Researcher: Which surface of the target, phosphinothricin acetyltransferase from Weissella soli, does this 74-residue minibinder cover?

The target sequence is MTIRLATKADIPVMMDIYNQAVVRQGITADLTPKTLANREAWFAEHENDEQHPLFAYVNEAGMVVGYGYLGSFIDREGYDQVAELSYYFDHAAQGQGYGTKMVDWLINKALDLHYRKLIAIVAAGNVPSGKILSKFEFTLKGLLPEVMYTGAQFVDVEYWYLDISDRIWD

The starting binder is MTEEEKEEELAFIEQVSRFLKEQAEVLIKEYPDDPELLKGYMRAYYNIIKNNYKKRPDSELLKDFKELYKKVMQ

Predicted structure:
Amino acid sequence: MTIRLATKADIPVMMDIYNQAVVRQGITADLTPKTLANREAWFAEHENDEQHPLFAYVNEAGMVVGYGYLGSFIDREGYDQVAELSYYFDHAAQGQGYGTKMVDWLINKALDLHYRKLIAIVAAGNVPSGKILSKFEFTLKGLLPEVMYTGAQFVDVEYWYLDISDRIWD
Amino acid sequence: MTEEEKEEELAFIEQVSRFLKEQAEVLIKEYPDDPELLKGYMRAYYNIIKNNYKKRPDSELLKDFKELYKKVMQ
Repeated sequence: MTIRLATKADIPVMMDIYNQAVVRQGITADLTPKTLANREAWFAEHENDEQHPLFAYVNEAGMVVGYGYLGSFIDREGYDQVAELSYYFDHAAQGQGYGTKMVDWLINKALDLHYRKLIAIVAAGNVPSGKILSKFEFTLKGLLPEVMYTGAQFVDVEYWYLDISDRIWD
Repeated sequence: MTEEEKEEELAFIEQVSRFLKEQAEVLIKEYPDDPELLKGYMRAYYNIIKNNYKKRPDSELLKDFKELYKKVMQ
């Protein structure tokens, strides 16, 4: 198992993985699958921004089975030391502990980049993500009732919070 | 798995794979001047679709995609 920076060659599989979440509903706020052009633009934003790295999760067979990244929480200067943490895994790779390893990796990269706080934004009903985040001492700090339309219903959105400012050490 | 769960998983696989095939068709039309990128992306799409149908190798969508893939890779 290897976690590495994503490359342009990974865009088709990352697009596929993301679109699985879109089609399943209730995981992401996007309602229609994203095109290759859309994902190429998205990849370029991460590739050109060392503060928001994008990583591919490669299994033992050499296949990309997931990805994760640090993104902007709120694009205002006062939030520059806060990152949003996100990750997605292929449907056949879920439930195997890969999300736990990705969150651990992203926390360590956030420390390397001198972030003070991490936020994860999770649709209610995405129970596996909440369990993973709890393992790393994220706590639920906010809940917005029924703000996200899934294509079938409105669901709550949860804001999970981790303070890493006391872990910055060297 | 129940029969209902198997049917739902097949419908999910069909929906995702059909979208991939559609994106491959767009890719062919829009990137005629970048054969290395086109072939690399087509290879990735083919690998994803083959894996989706590894238990159903005679799927019509996989067969149709294989024909499209052969045309691009020749």

Modeller: A mostly helical patch. It includes a stretch from target K8 to R24, where nonpolar P12, V13, M15 and V23 lie among polar residues such as D16 and Q20. Helical L36 and E40 and loop residues P33 to T35, M63, D90 and H91 complete it. Every structure and binding effect here comes from computed models of the complex, not from measurement.

Researcher: The first mutant is E9->A, in binder helix 1. What does the glutamate touch, and what happens?

Modeller: The starting binder has no reliable placement on the target, so none of its residues has assignable partners. The change is expected to reduce affinity. The mutant's placement is uncertain too, and the start remains the working design.

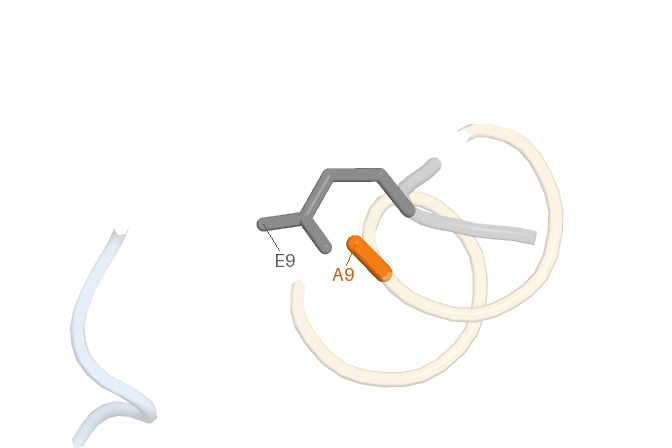
Binder E9->A, with the old side chain gray and the new one orange; target residues, blue in other close-ups, are too distant to appear. The close-ups each come from a single predicted structure, whose polar contacts are dashed; the text counts only contacts that most of the models share.

Researcher: What about G40->M, in helix 2?

Modeller: Predicted affinity stays about the same, and the change is not kept. Methionine adds a flexible nonpolar side chain, but the binder still finds no definite seat.

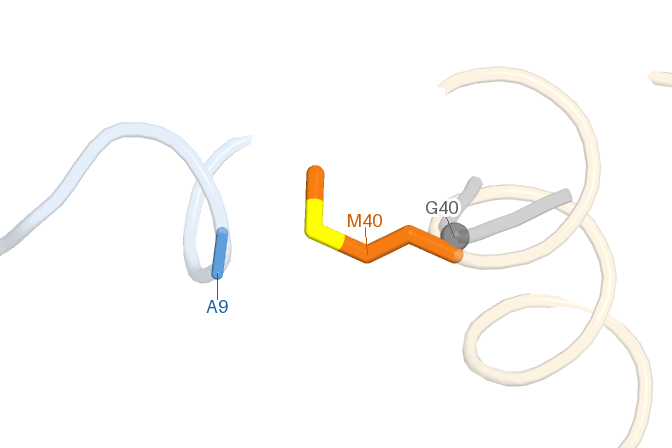
Binder G40->M beside target A9.

Researcher: And E9->N?

Modeller: That is expected to hurt. Like alanine, asparagine removes the negative charge, but there are no trustworthy contacts to show whether that matters.

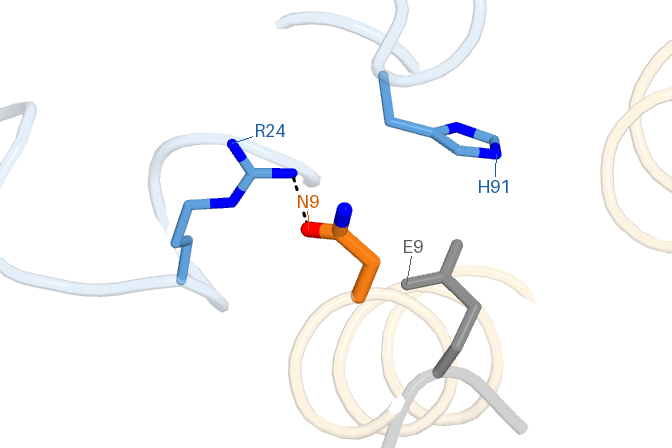
Binder E9->N with target R24 and H91.

Researcher: How does N51->H fare, in helix 2?

Modeller: Trading the amide for an imidazole ring is expected to reduce affinity. Neither version docks convincingly, leaving the cause open.

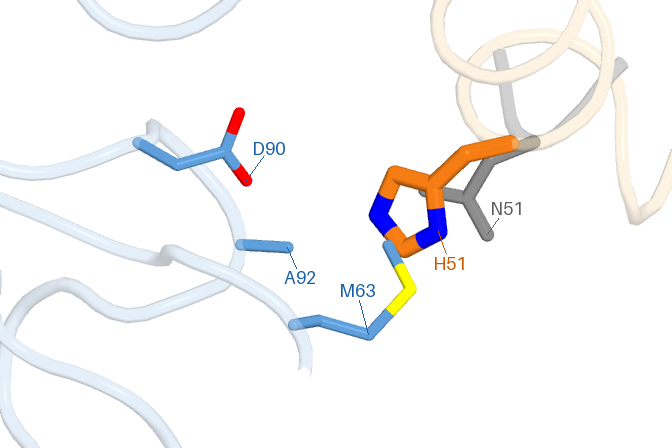
Binder N51->H with target M63, D90 and A92.

Researcher: F12->L/Y31->F/I48->E alters helix 1, a loop and helix 2, respectively. What follows?

Modeller: The combination is expected to hurt. It removes an aromatic ring, drops a hydroxyl and makes a hydrophobic position acidic. Any of these could be responsible.

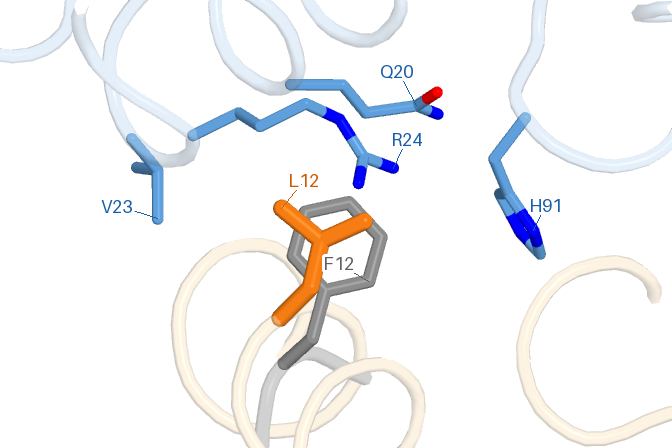
Binder F12->L with target Q20, V23, R24 and H91.

Researcher: What does a large ring do in E9->Y?

Modeller: It is expected to reduce affinity, with the placement still unresolved. Small, polar and aromatic replacements all fall behind, so glutamate may serve the starting binder somehow, perhaps by stabilizing its helix.

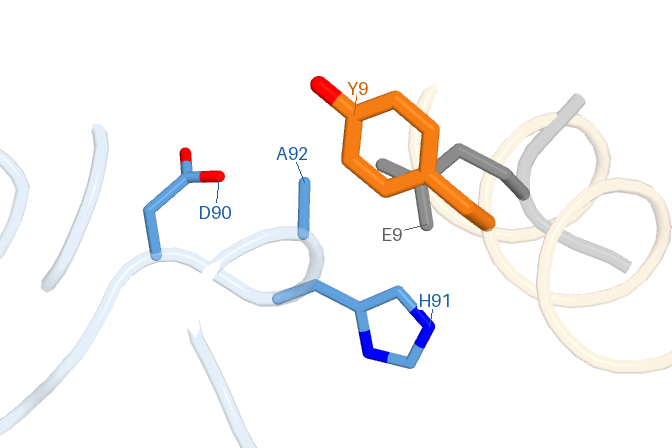
Binder E9->Y with target D90, H91 and A92, the old binder overlaid on the new pose.

Researcher: And Y31->K/Y45->W/I48->Y, in the loop and helix 2?

Modeller: This mutant is expected to hurt binding. It charges the loop position and enlarges both helical side chains, but yields no dependable interface to explain the loss.

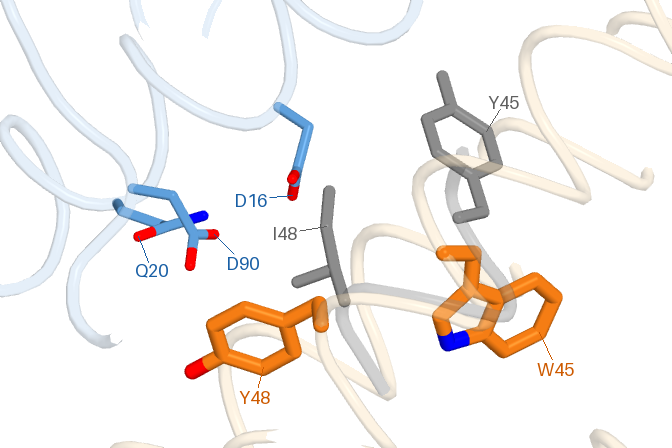
Binder Y45->W/I48->Y with target D16, Q20 and D90, the old binder overlaid on the new pose.

Researcher: What about L20->F, in helix 1?

Modeller: Reduced affinity is expected. The rigid ring may be harder to accommodate than leucine, though that is a guess from chemistry alone.

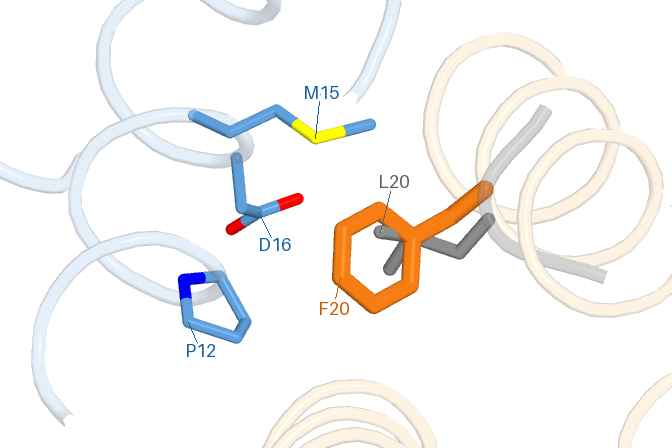
Binder L20->F with target P12, M15 and D16.

Researcher: How about F12->S/Y41->F/I48->R, across helices 1 and 2?

Modeller: Together they are expected to hurt, and the binder remains unplaced. Every mutant replacing I48 has lost ground, but always with other changes, so I48 cannot be singled out.

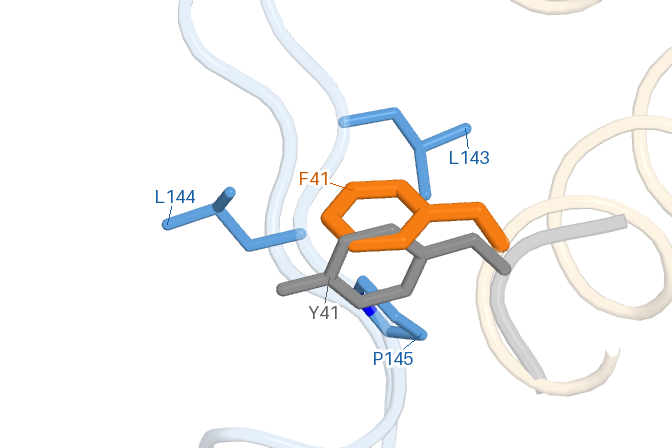
Binder Y41->F with target L143, L144 and P145, the old binder overlaid on the new pose.

Researcher: And F19->V, in helix 1?

Modeller: It is expected to reduce affinity, so the start is still the working design. Valine offers less nonpolar surface and suits helices less well, but no reliable contacts support either explanation.

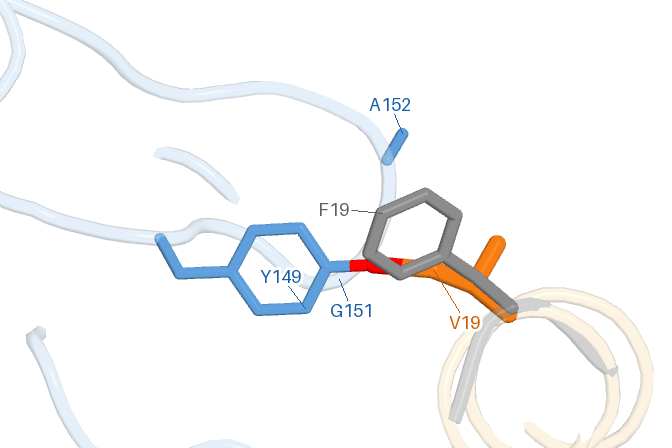
Binder F19->V with target Y149, G151 and A152, the old binder overlaid on the new pose.

Researcher: What happens with Y45->F, in helix 2?

Modeller: The tyrosine has no assignable partners. Removing its hydroxyl is expected to enhance affinity greatly, and this mutant becomes the working design. The binder now takes a well-defined position, with F45 against target P12 and M15.

Those nonpolar side chains offer a hydroxyl little to bond with. Burying one there would cost its hydrogen bonds to water, which probably explains the preference for phenylalanine. The earlier tryptophan is bulkier and also has a polar group, though it came with other changes.

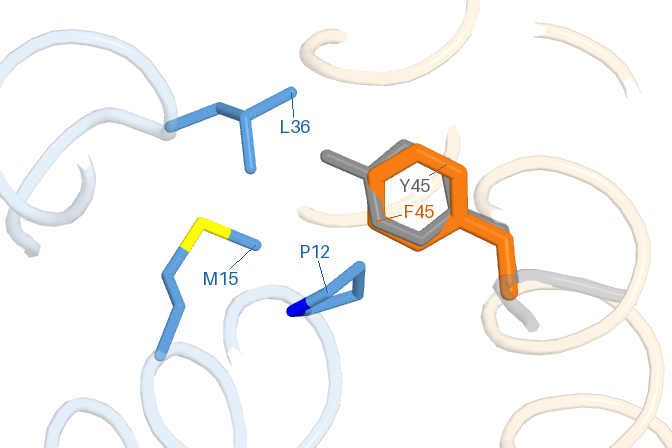
Binder Y45->F with target P12, M15 and L36.

Researcher: On that background, what does V16->Q/F19->L/N52->D do?

Modeller: In helix 1, binder V16 rests on target V23, and binder F19 lies along target P33, K34 and T35. Binder N52, in helix 2, has no consistent partner. The mutant is expected to hurt severely and is dropped.

The defined placement disappears. Making a nonpolar contact polar, removing the ring from the target loop, or adding an acid near target D16 could each contribute.

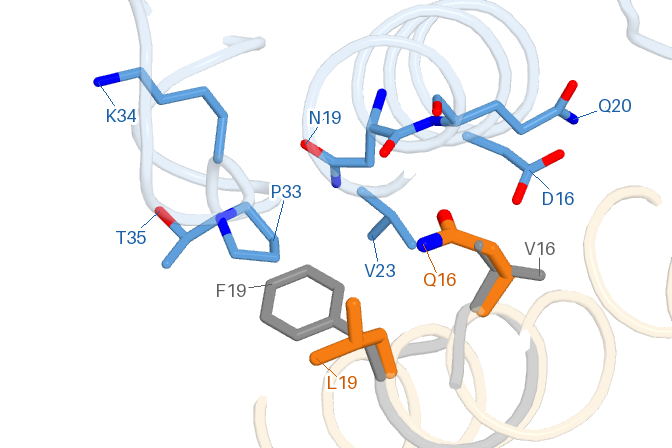
Binder V16->Q/F19->L overlaid on the earlier pose, with target residues including V23, P33, K34 and T35.

Researcher: What about G40->M, now alongside F45?

Modeller: The glycine makes no lasting contact with the target. Here the change is expected to help, and it joins the working design. M40 reaches target K8 and A9. Elsewhere, binder L37, Y41 and I48 gain contacts with target K8, E40 and P12, respectively, while binder F19 loses target T35.

Methionine plausibly covers alanine's methyl and the hydrocarbon part of lysine. The same change was neutral in the starting binder, suggesting that its reach pays only once the binder is seated.

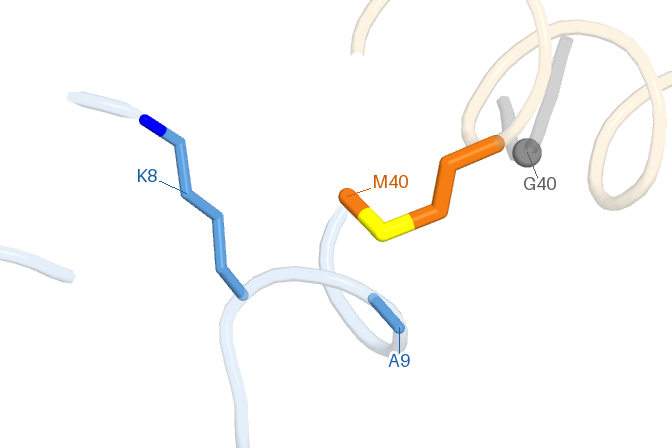
Binder G40->M with target K8 and A9.

Researcher: And E9->F/L20->A/N52->H?

Modeller: Beforehand, binder E9 has no regular partner, L20 leans on target D16, and N52 only grazes target H91. The trio is expected to enhance affinity, and all three are carried forward.

F9 now meets target H91, while A20 just brushes target M15 and D16. H52 lies against target D16 and hydrogen-bonds to it. Binder I13 also picks up target H91, and binder F19 recovers target T35.

The target's aspartate exchanges a greasy neighbour for a polar partner, which probably suits it, and the phenyl ring may suit the target's flat histidine. No change is isolated, however. Tyrosine at position 9 was unfavorable in the starting binder, so F9 may depend on the seated pose or simply ride along.

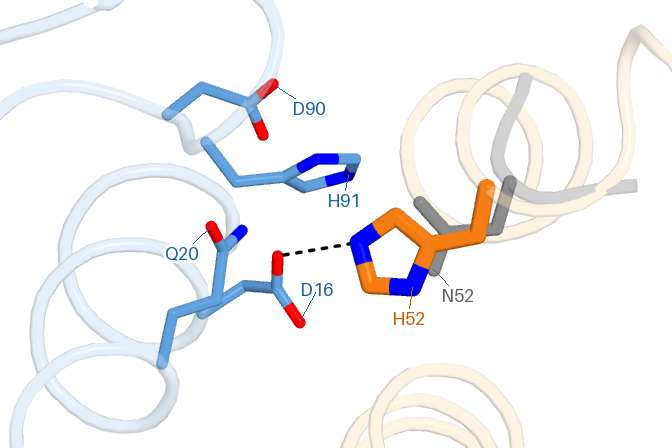
Binder N52->H with target D16, Q20, D90 and H91.

Researcher: How does F9->M/I13->L/H52->I compare?

Modeller: Binder F9 and I13 both contact target H91, and H52 holds the hydrogen bond to target D16. Replacing them is expected to reduce affinity sharply, so the working design stands.

M9 and L13 still reach target H91, but I52 has no stable contact. Binder F12 loses target H91, while binder V16 gains target N19. Isoleucine's side chain cannot hydrogen-bond, making the lost link to D16 a likely cause, although altered packing around H91 may share the blame.

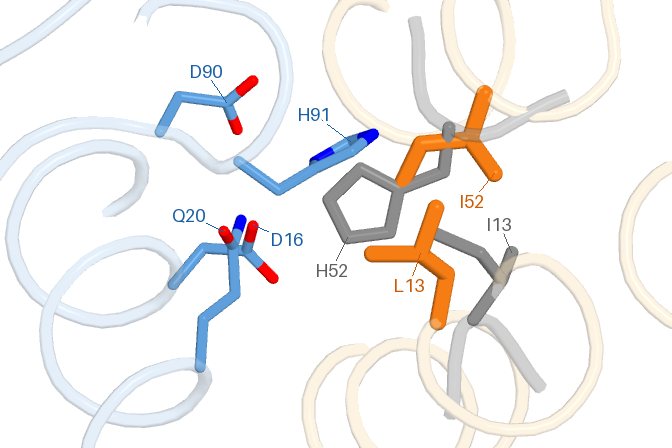
Binder I13->L/H52->I with target D16, Q20, D90 and H91.

Researcher: What about M40->I?

Modeller: The methionine sits against target K8 and A9. This change is expected to hurt greatly and is not kept. I40 fails to engage the target, the binder shifts, and binder L37 loses target K8.

Being hydrophobic seems insufficient here. Isoleucine is shorter and branches near the backbone, so, like glycine, it probably cannot span the gap.

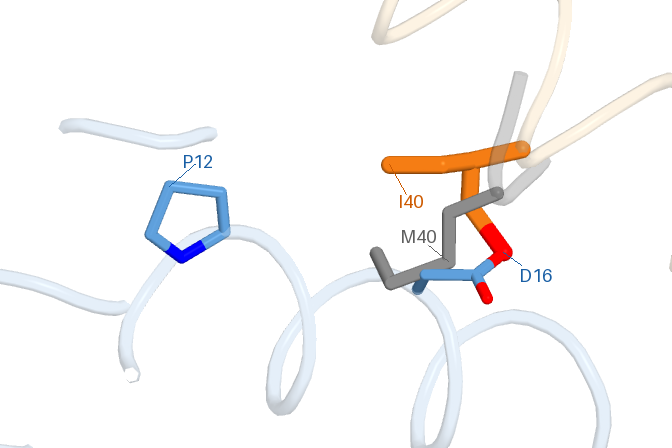
Binder M40->I with target P12 and D16, the old binder overlaid on the new pose.

Researcher: And R18->K, in helix 1?

Modeller: The arginine has no persistent target contact. Affinity is expected to be essentially unchanged, and R18 stays. Lysine finds no partner either and preserves the charge, which likely explains the indifference.

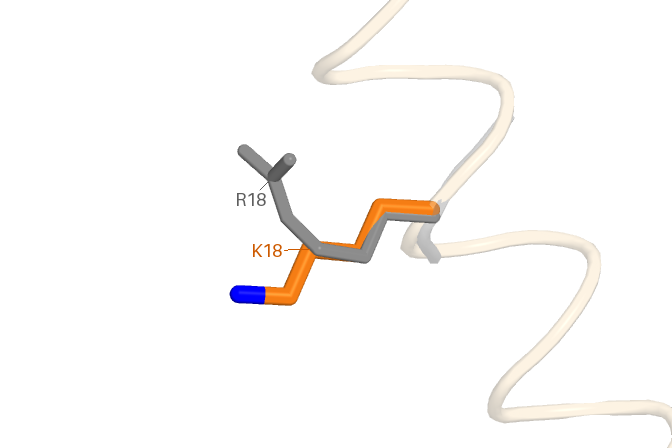
Binder R18->K, with no target residue near enough to be drawn.

Researcher: Which design comes out best overall?

Modeller: The one carrying E9->F/L20->A/G40->M/Y45->F/N52->H. Together these are expected to enhance affinity greatly over the start, and the interface is modelled with confidence.

Its sequence is MTEEEKEEFLAFIEQVSRFAKEQAEVLIKEYPDDPELLKMYMRAFYNIIKNHYKKRPDSELLKDFKELYKKVMQ

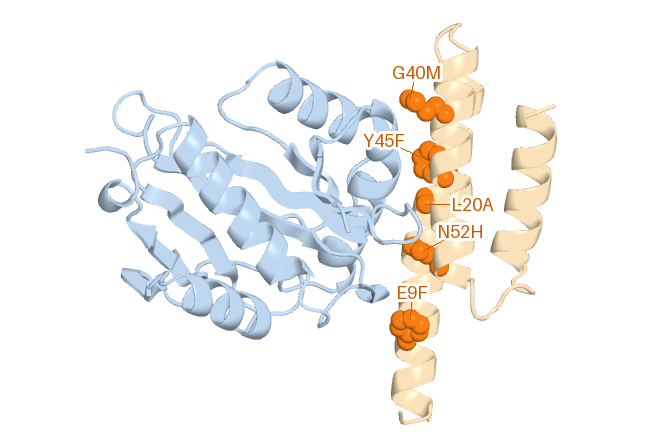
The whole final complex, with the target pale blue, the binder pale orange and side chains that differ from the start as orange spheres.

Researcher: So what does this target want from a binder?

Modeller: The predictions favor two helices presenting a largely nonpolar face, with polar groups where the target can pair them. The clearest preferences are in binder helix 2: phenylalanine at 45, against target P12, M15 and L36, and a long, unbranched methionine at 40, reaching target K8 and A9. A hydrogen-bonding partner for target D16, here binder H52, also looks favorable, though only combined changes support it.

Around these, binder A44 and I48 cover target P12. Binder Y41 hydrogen-bonds to target E40, showing where a tyrosine can find a polar partner, and binder Q23 bonds to the backbone of target L36. In helix 1, the model places F12 and V16 over target Q20 and V23, F19 along target P33 to T35, and F9 and I13 at target H91. Their individual worth is less certain.

The predictions argue against a hydroxyl at binder position 45 and against glycine or a short, branched side chain at 40. More tentatively, they disfavor an acidic or purely nonpolar residue at 52, a polar one at 16, and losing the ring at 19.